# Side-chain replacements in an antibody against UPF0235 protein EYN69_14495

A tyrosine at the end of a helix marks this site on UPF0235 protein EYN69_14495, a surface that mixes nonpolar side chains with lysines and an arginine. The binder is an antibody Fv. Every structure and binding effect described here is a computer prediction, not a measurement.

Target: MQLTIKVIPNARKAKIVDDGVNLKVYVNAPAADNKANKAVIKALAAHYGVRKSAIHIISGVKSREKRIQINIPQ

Starting design: VH: QITLKESGPTLVKPTQTLTLTCTFSGFSLDGLLTQVSWIRQPPGKALEWLASIIREDVKNYNPSLKSRLTVTKDTSKNQVVLTMTNMDPVDTATYYCARRSGPRFDYWGQGTLVTVSS VL: DIQMTQSPSSLSTSVGDRVTITCRASQDVDIYVAWYQQKPGKAPKLLIYDADNLQSGVASRFSGSGSGTDFTFTISSLQPEDVATYFCQQSEDSPATFGQGTKLEIK

Folding the sequences together gives this model.
């Protein structure tokens, strides 16, 4: 399953919002690429109830717009 | 008004396959954010998550039970079906379906007790 | 799998008392802990999510706190209708796992 998300950095708390146009991922992390990306993976894994190892950023590692692959082994 | 209700047999014999249906209303599984989950509770014990399903064959199973579980959906009927093979007396539990909204289970069915005995 | 261990396993206290229940995760679960109330023969009811957010329609006497591995659930002033089993649930990693519960009774 692939998703396109928009990252909102420096939020007070992690949350995920679907506004009908974009899936927005709020993270309590600065715009620094590694910290924000870890927070995104944690938020998505918690949201979908999957292991963090199932969440892969396949493009946009340094961008607020990221493409995510969610792989759930059979 | 969000509701879920479990239906199926209340008594099965060891080795039989259990099939449970969750009928829900007040929400849909067509989006990415909402899941229907199956959770069981053996008498006097902790809840155990079994499986979740979201749109388009995205399914997740508890690894300890994955070989015995299948979850499917019929979006036109607002139903989710759980199948659990090779039932054993230790699988005696109340089986719930619940709505999962992100990391939380915010609406639950009333549950159905399934007893596994000879 | 992440184990959730609750303390105490049971608690007997008086109406109006402050109740505190703790939950410890076997590894870091960030803020992704929910708390549920379950009355005998009934389905669980969600009270608190993401450690400290009150679910809509839940009385304000219920609260939660914590992050990482140590989480606390509080009833500020116990009411007679609060007799139930309370338990935590983590969702940081799959599978979602639940604490064994704390049975709350009134003296």
């Amino acid at each position: 399953m692939q998703l396109t998300i928009k990252v909102i950095p420096n939020a007070r708390k992690a949350k995920i919002v679907d506004d009908g146009v974009n899936l927005k991922v709020y993270v309590n992390a600065p715009a620094a690429d590694n910290k924000a990306n870890k927070a995104v993976i944690k938020a998505l894994a918690a949201h979908y109830g999957v292991r963090k190892s199932a969440i892969h950023i396949i493009s946009g590692v340094k961008s607020r717009e990221k493409r995510i692959q969610i792989n759930i082994p059979q | 008004q969000i509701t879920l209700k479990e239906s199926g047999p209340t008594l099965v014999k060891p080795t039989q396959t259990l099939t449970l249906t969750c009928t829900f209303s007040g929400f849909s599984l067509d989006g990415l954010l909402t899941q229907v989950s199956w959770i069981r509770q053996p008498p006097g014990k902790a809840l155990e998550w079994l499986a979740s399903i979201i749109r388009e064959d995205v399914k997740n199973y508890n690894p300890s039970l994955k070989s015995r579980l299948t979850v499917t959906k019929d979006t036109s009927k607002n139903q989710v079906v759980l199948t659990m093979t090779n039932m054993d007396p230790v699988d005696t539990a109340t089986y719930y379906c619940a709505r999962r909204s992100g990391p939380r289970f915010d609406y639950w069915g009333q549950g159905t007790l399934v007893t596994v005995s000879s | 799998d992440i184990q959730m261990t609750q303390s105490p396993s049971s608690l007997s206290t008086s109406v109006g008392d402050r109740v505190t229940i703790t939950c410890r995760a076997s590894q870091d679960v960030d803020i992704y802990v929910a708390w549920y109330q379950q009355k005998p023969g009934k389905a669980p009811k969600l009270l608190i999510y993401d450690a400290d957010n009150l679910q809509s329609g839940v009385a304000s006497r219920f609260s939660g706190s914590g992050s990482g591995t140590d989480f606390t659930f509080t009833i500020s002033s116990l009411q007679p209708e609060d007799v139930a089993t309370y338990f935590c649930q983590q969702s940081e990693d799959s599978p979602a796992t639940f604490g064994q519960g704390t049975k709350l009774e009134i003296k």

H: and L: mark the antibody's heavy and light chains, each numbered sequentially. Target residues, such as that tyrosine, Y48, have no prefix. Each mutant is made from and compared with the working design, the best so far.

1. In CDR-H3, H:R100 hydrogen-bonds to the backbone of A46. What does H:R100T do? Result: Predicted affinity is lower, and the mutant cannot be placed reliably on the target. Threonine is probably too short to reach the backbone as arginine does.

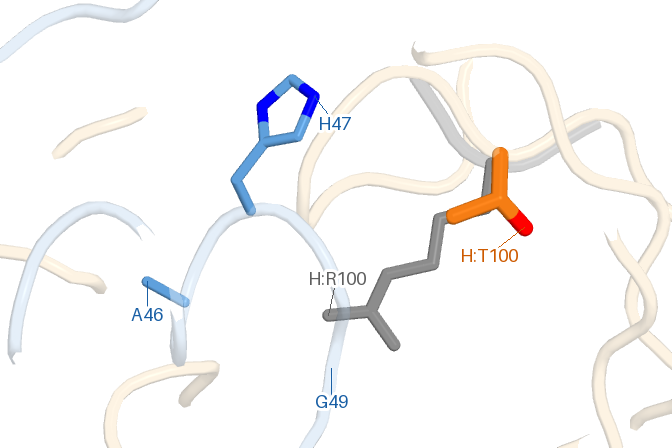
H:R100T is overlaid on the earlier pose, with the old side chain gray, the new one orange and target residues A46, H47 and G49 blue. These views use one predicted model apiece and draw its polar contacts as dashes; the text goes by what most predictions agree on, which may be fewer bonds.

2. Further along that loop, H:P103 only grazes A46 and H47. How does H:P103T fare? Result: The modelled interface improves, and this becomes the working design. Threonine rests against A46, while H:N60 gains contact with I72. Removing proline's ring may let the loop settle against the helix.

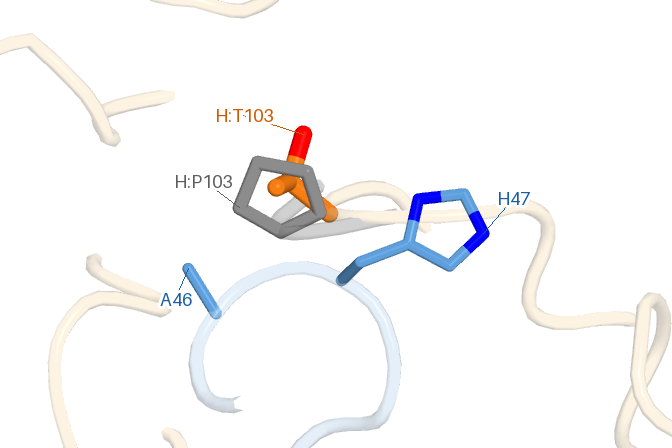
H:P103T is shown beside A46 and H47.

3. H:T103 lies against A46, L:D52 in CDR-L2 forms a salt bridge with K13, and L:S94 in CDR-L3 touches V50 and hydrogen-bonds with G49 and R51. What follows from combining H:T103I, L:D52I and L:S94R? Result: The mutant ranks far lower and yields no trustworthy model of the complex. Losing a charge pair and placing arginine near positive R51 could both hurt, but no single replacement can be blamed.

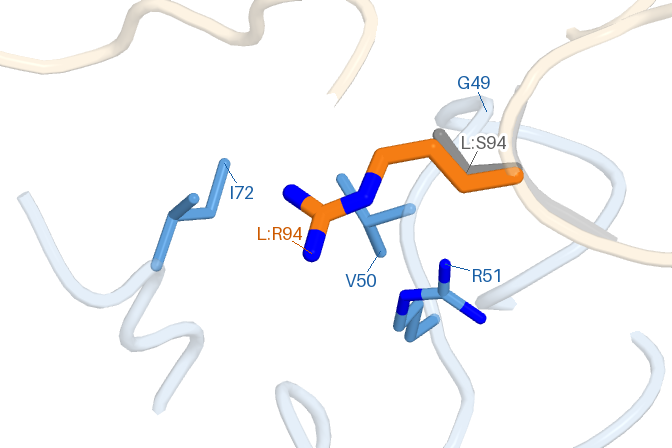
L:S94R is overlaid on the earlier pose near G49, V50, R51 and I72.

4. H:R100 still holds the A46 backbone. What happens with H:R100S? Result: Predicted affinity is far lower, and the binding geometry is uncertain. Like threonine, serine offers a hydroxyl, which apparently cannot substitute for arginine's length and charge.

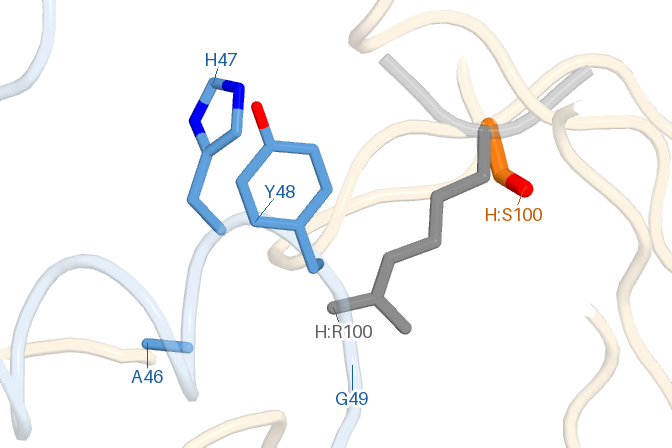
H:R100S is overlaid on the earlier pose beside A46, H47, Y48 and G49.

5. H:T103D puts a carboxylate where threonine meets A46. How does it rank? Result: Far lower, with no dependable placement on the target. A charge is probably costly to strip of water against alanine's methyl group.

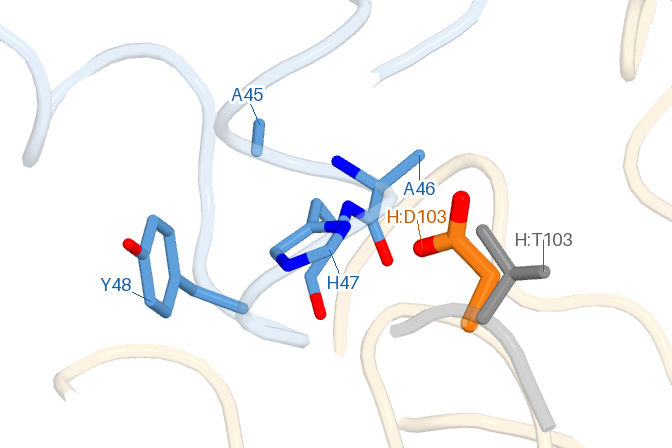
H:T103D is overlaid on the earlier pose near A45, A46, H47 and Y48.

6. In CDR-L3, L:S91 brushes A46. What comes of removing its hydroxyl with L:S91A? Result: The modelled interface improves greatly, and the replacement is kept. Alanine still only brushes A46, but in CDR-H1, H:L32 gains contact with L23, and H:L33 with I16 and Y48. The local contacts do not explain the gain; the whole antibody may sit slightly differently.

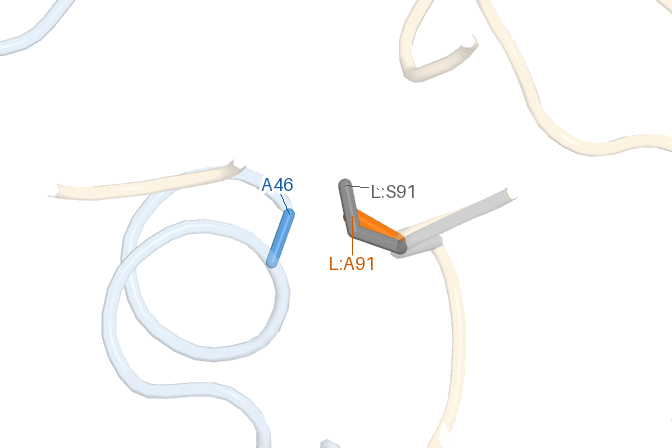
L:S91A is shown with A46.

7. H:T103 now contacts both A46 and H47. What is the effect of the uncharged replacement H:T103N? Result: Predicted affinity is much lower, and no reliable pose emerges. Charge alone therefore seems not to explain the aspartate result. Both replacements lack threonine's branching methyl group, which may supply the fit.

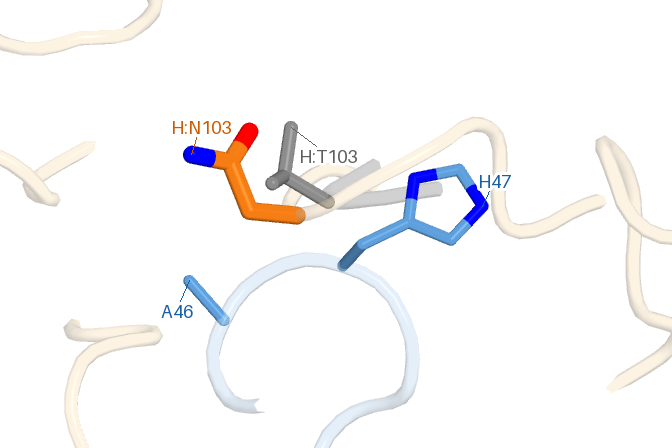
H:T103N appears beside A46 and H47.

8. In CDR-L1, L:D30 lies against K42 and forms a salt bridge with it. What does lengthening the acid with L:D30E do? Result: The modelled interface deteriorates sharply. The salt bridge survives, but the packing against K42 goes. H:L32 trades L23 for M1, and H:L33 loses I16 and L23, suggesting that accommodating the longer acid shifts the antibody.

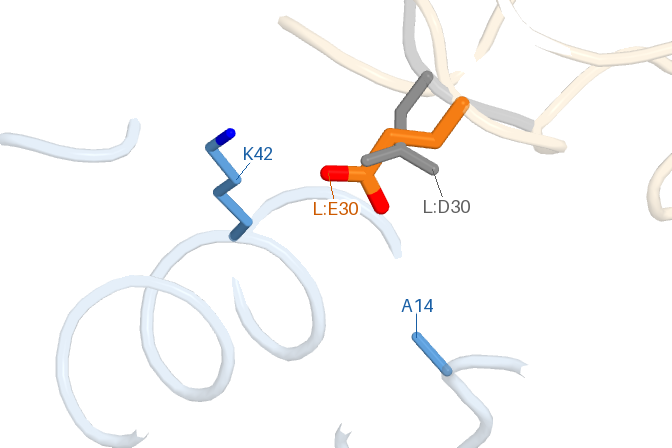
L:D30E is shown with A14 and K42.

9. In CDR-H2, H:N60 hydrogen-bonds to the G49 backbone and touches I72. How does H:N60L compare? Result: It ranks higher and becomes the working design. Leucine nestles against V50 and I72. That nonpolar contact seems to outweigh losing the G49 bond, the contact of H:I54 with M1 and the bond from framework H:K66 to the Q74 backbone.

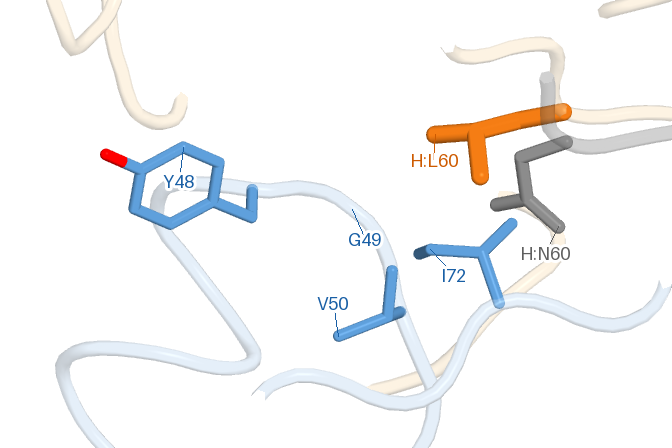
H:N60L appears among Y48, G49, V50 and I72.

10. In CDR-H3, H:G102 makes only glancing contact with A46 and H47. What happens when H:G102Q adds a side chain? Result: Predicted affinity is lower. Glutamine lies against H47 and hydrogen-bonds to it and to the I16 backbone, but H:L32 loses its contacts with D18 and L23. The new bonds appear to come at the expense of CDR-H1.

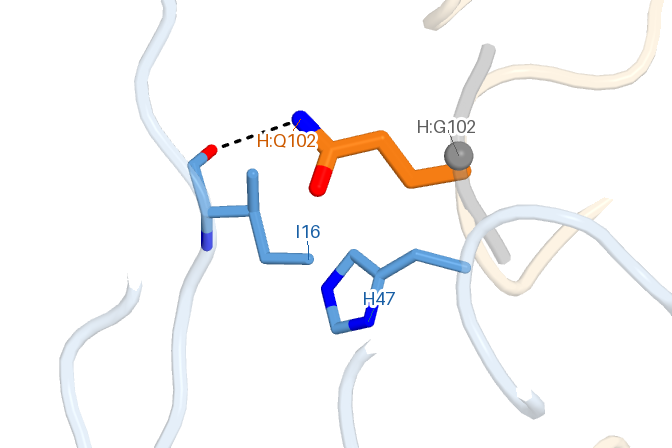
H:G102Q is shown with I16 and H47.

11. H:I54 skims Y48, while H:E56, also in CDR-H2, and H:S101 in CDR-H3 have no lasting target contact. How do H:I54M, H:E56G and H:S101Y fare together? Result: The modelled interface improves, and all three are carried forward. Methionine packs against Y48, the new tyrosine grazes D18 and glycine makes no lasting contact, while H:R55 loses M1 and H:V58 loses I72. Flexible methionine may fit the Y48 ring better, although its contribution is not isolated.

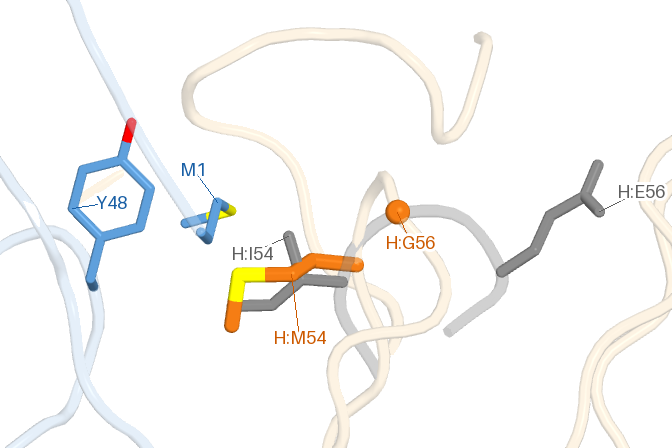
H:I54M and H:E56G are shown with M1 and Y48.

12. L:D52 pairs its charge with K13. What does the amide of L:D52N do? Result: Predicted affinity is about the same, and the working design keeps aspartate. Asparagine hydrogen-bonds to K13, so a neutral polar partner seems sufficient.

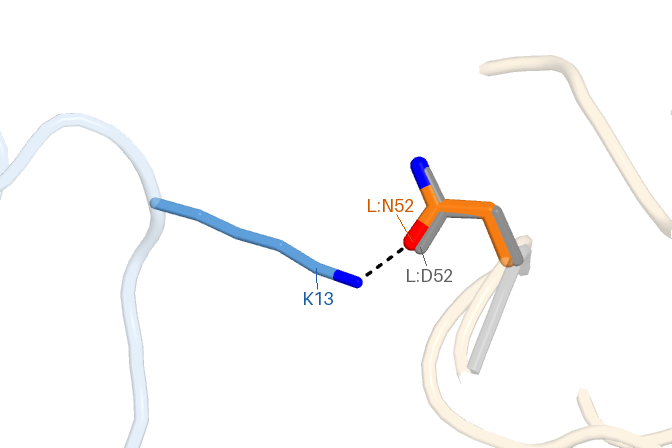
L:D52N appears beside K13.

13. In CDR-L3, L:E92 forms a salt bridge with K52. Where does L:E92Y rank? Result: Roughly level, so glutamate stays. Tyrosine hydrogen-bonds to K52 and leans on K42, which plausibly offsets the lost charge pair.

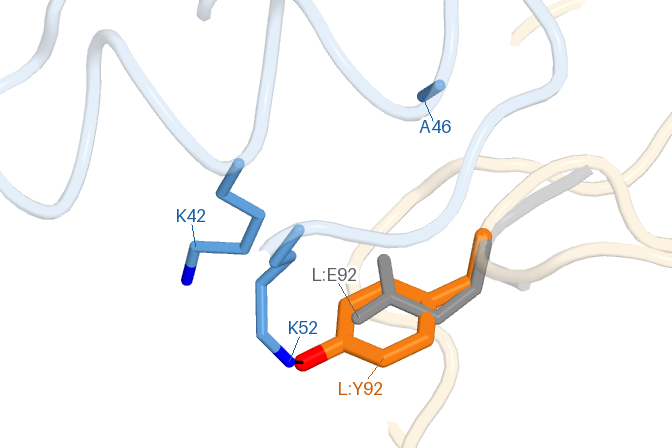
L:E92Y is shown with K42, A46 and K52.

14. H:G102 is still in faint contact with A46 and H47. What follows from the nonpolar replacement H:G102I? Result: The modelled interface deteriorates markedly. Isoleucine presses against H47, and H:L32 and H:L33 also gain contacts there, but H:L32 loses its packing against D18, and H:L33 loses I16 and L23. As with glutamine, added bulk seems to displace CDR-H1.

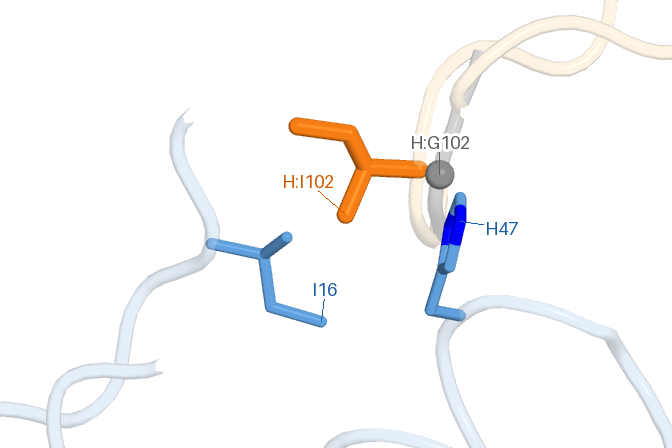
H:G102I appears with I16 and H47.

15. L:D30 now touches K42 without a salt bridge. What does removing its side chain with L:D30G do? Result: Predicted affinity is essentially unchanged, and aspartate is retained. Glycine has no persistent target contact, while the L:S94 backbone gains a hydrogen bond to R51. The acid appears dispensable in this design, so glutamate's earlier penalty more likely reflects its length.

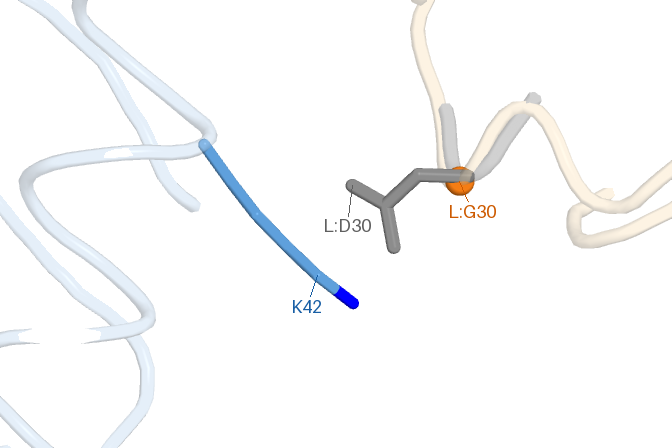
L:D30G is shown beside K42.

16. H:L32 contacts D18 and L23 and bonds to Y48 through its own backbone, L:A91 grazes A46, and L:E92 pairs with K52. What is the combined effect of H:L32K, L:A91S and L:E92Y? Result: The mutant ranks about the same and is not adopted. Lysine preserves leucine's contacts, perhaps through its long hydrocarbon stem. Serine brushes A45 and A46, tyrosine touches K42 and K52 and hydrogen-bonds to the latter, and H:V58 regains I72. Alanine's earlier advantage may depend on its surroundings, or the other replacements may mask its loss.

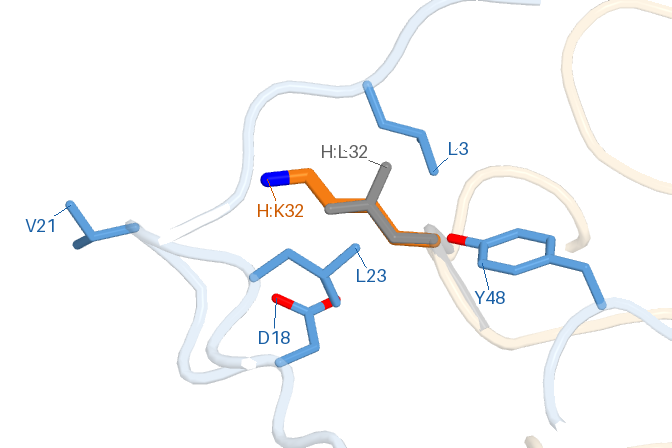
H:L32K appears among L3, D18, V21, L23 and Y48.

The best design overall is mutant 11, which ranks far higher than the start and has a confidently modelled interface. It carries H:I54M, H:E56G, H:N60L, H:S101Y, H:P103T and L:S91A.

Final design: VH: QITLKESGPTLVKPTQTLTLTCTFSGFSLDGLLTQVSWIRQPPGKALEWLASIMRGDVKLYNPSLKSRLTVTKDTSKNQVVLTMTNMDPVDTATYYCARRYGTRFDYWGQGTLVTVSS VL: DIQMTQSPSSLSTSVGDRVTITCRASQDVDIYVAWYQQKPGKAPKLLIYDADNLQSGVASRFSGSGSGTDFTFTISSLQPEDVATYFCQQAEDSPATFGQGTKLEIK

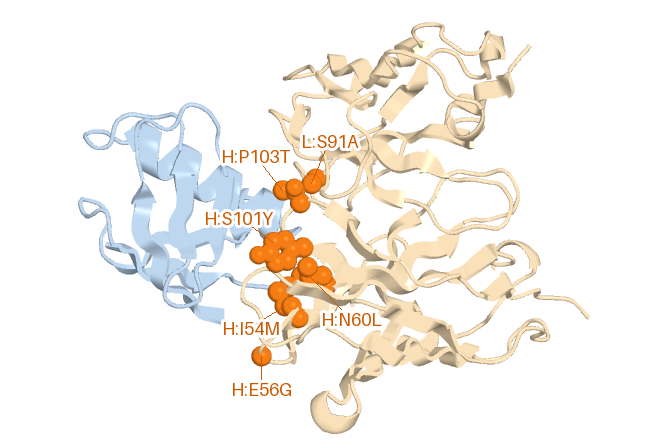
The whole final complex shows the target in pale blue, the binder in pale orange and the side chains that differ from the start as orange spheres.

On this target, the predictions favor hydrogen bonds to the backbone around the helix end: H:R100 to A46, H:Q35 to Y48 and L:S94 to G49. Of these, only H:R100 is varied alone, and long, charged arginine outranks both short alternatives. Nonpolar packing surrounds these bonds, with H:L32 and H:L33 on D18 and L23, H:M54 on Y48, and H:L60 on V50 and I72. Near A46 and H47, the models prefer compact residues: glycine at H:102, threonine at H:103 and, in at least one setting, alanine at L:91.

The target's lysines look more accommodating, since either an acid or a neutral hydrogen-bonding side chain serves at L:52 and L:92. The predictions argue against shortening H:R100, placing aspartate or asparagine at H:103, adding bulk at H:102 or lengthening the acid at L:30. They also disfavor new contacts that come at the cost of the CDR-H1 packing against I16, D18 and L23.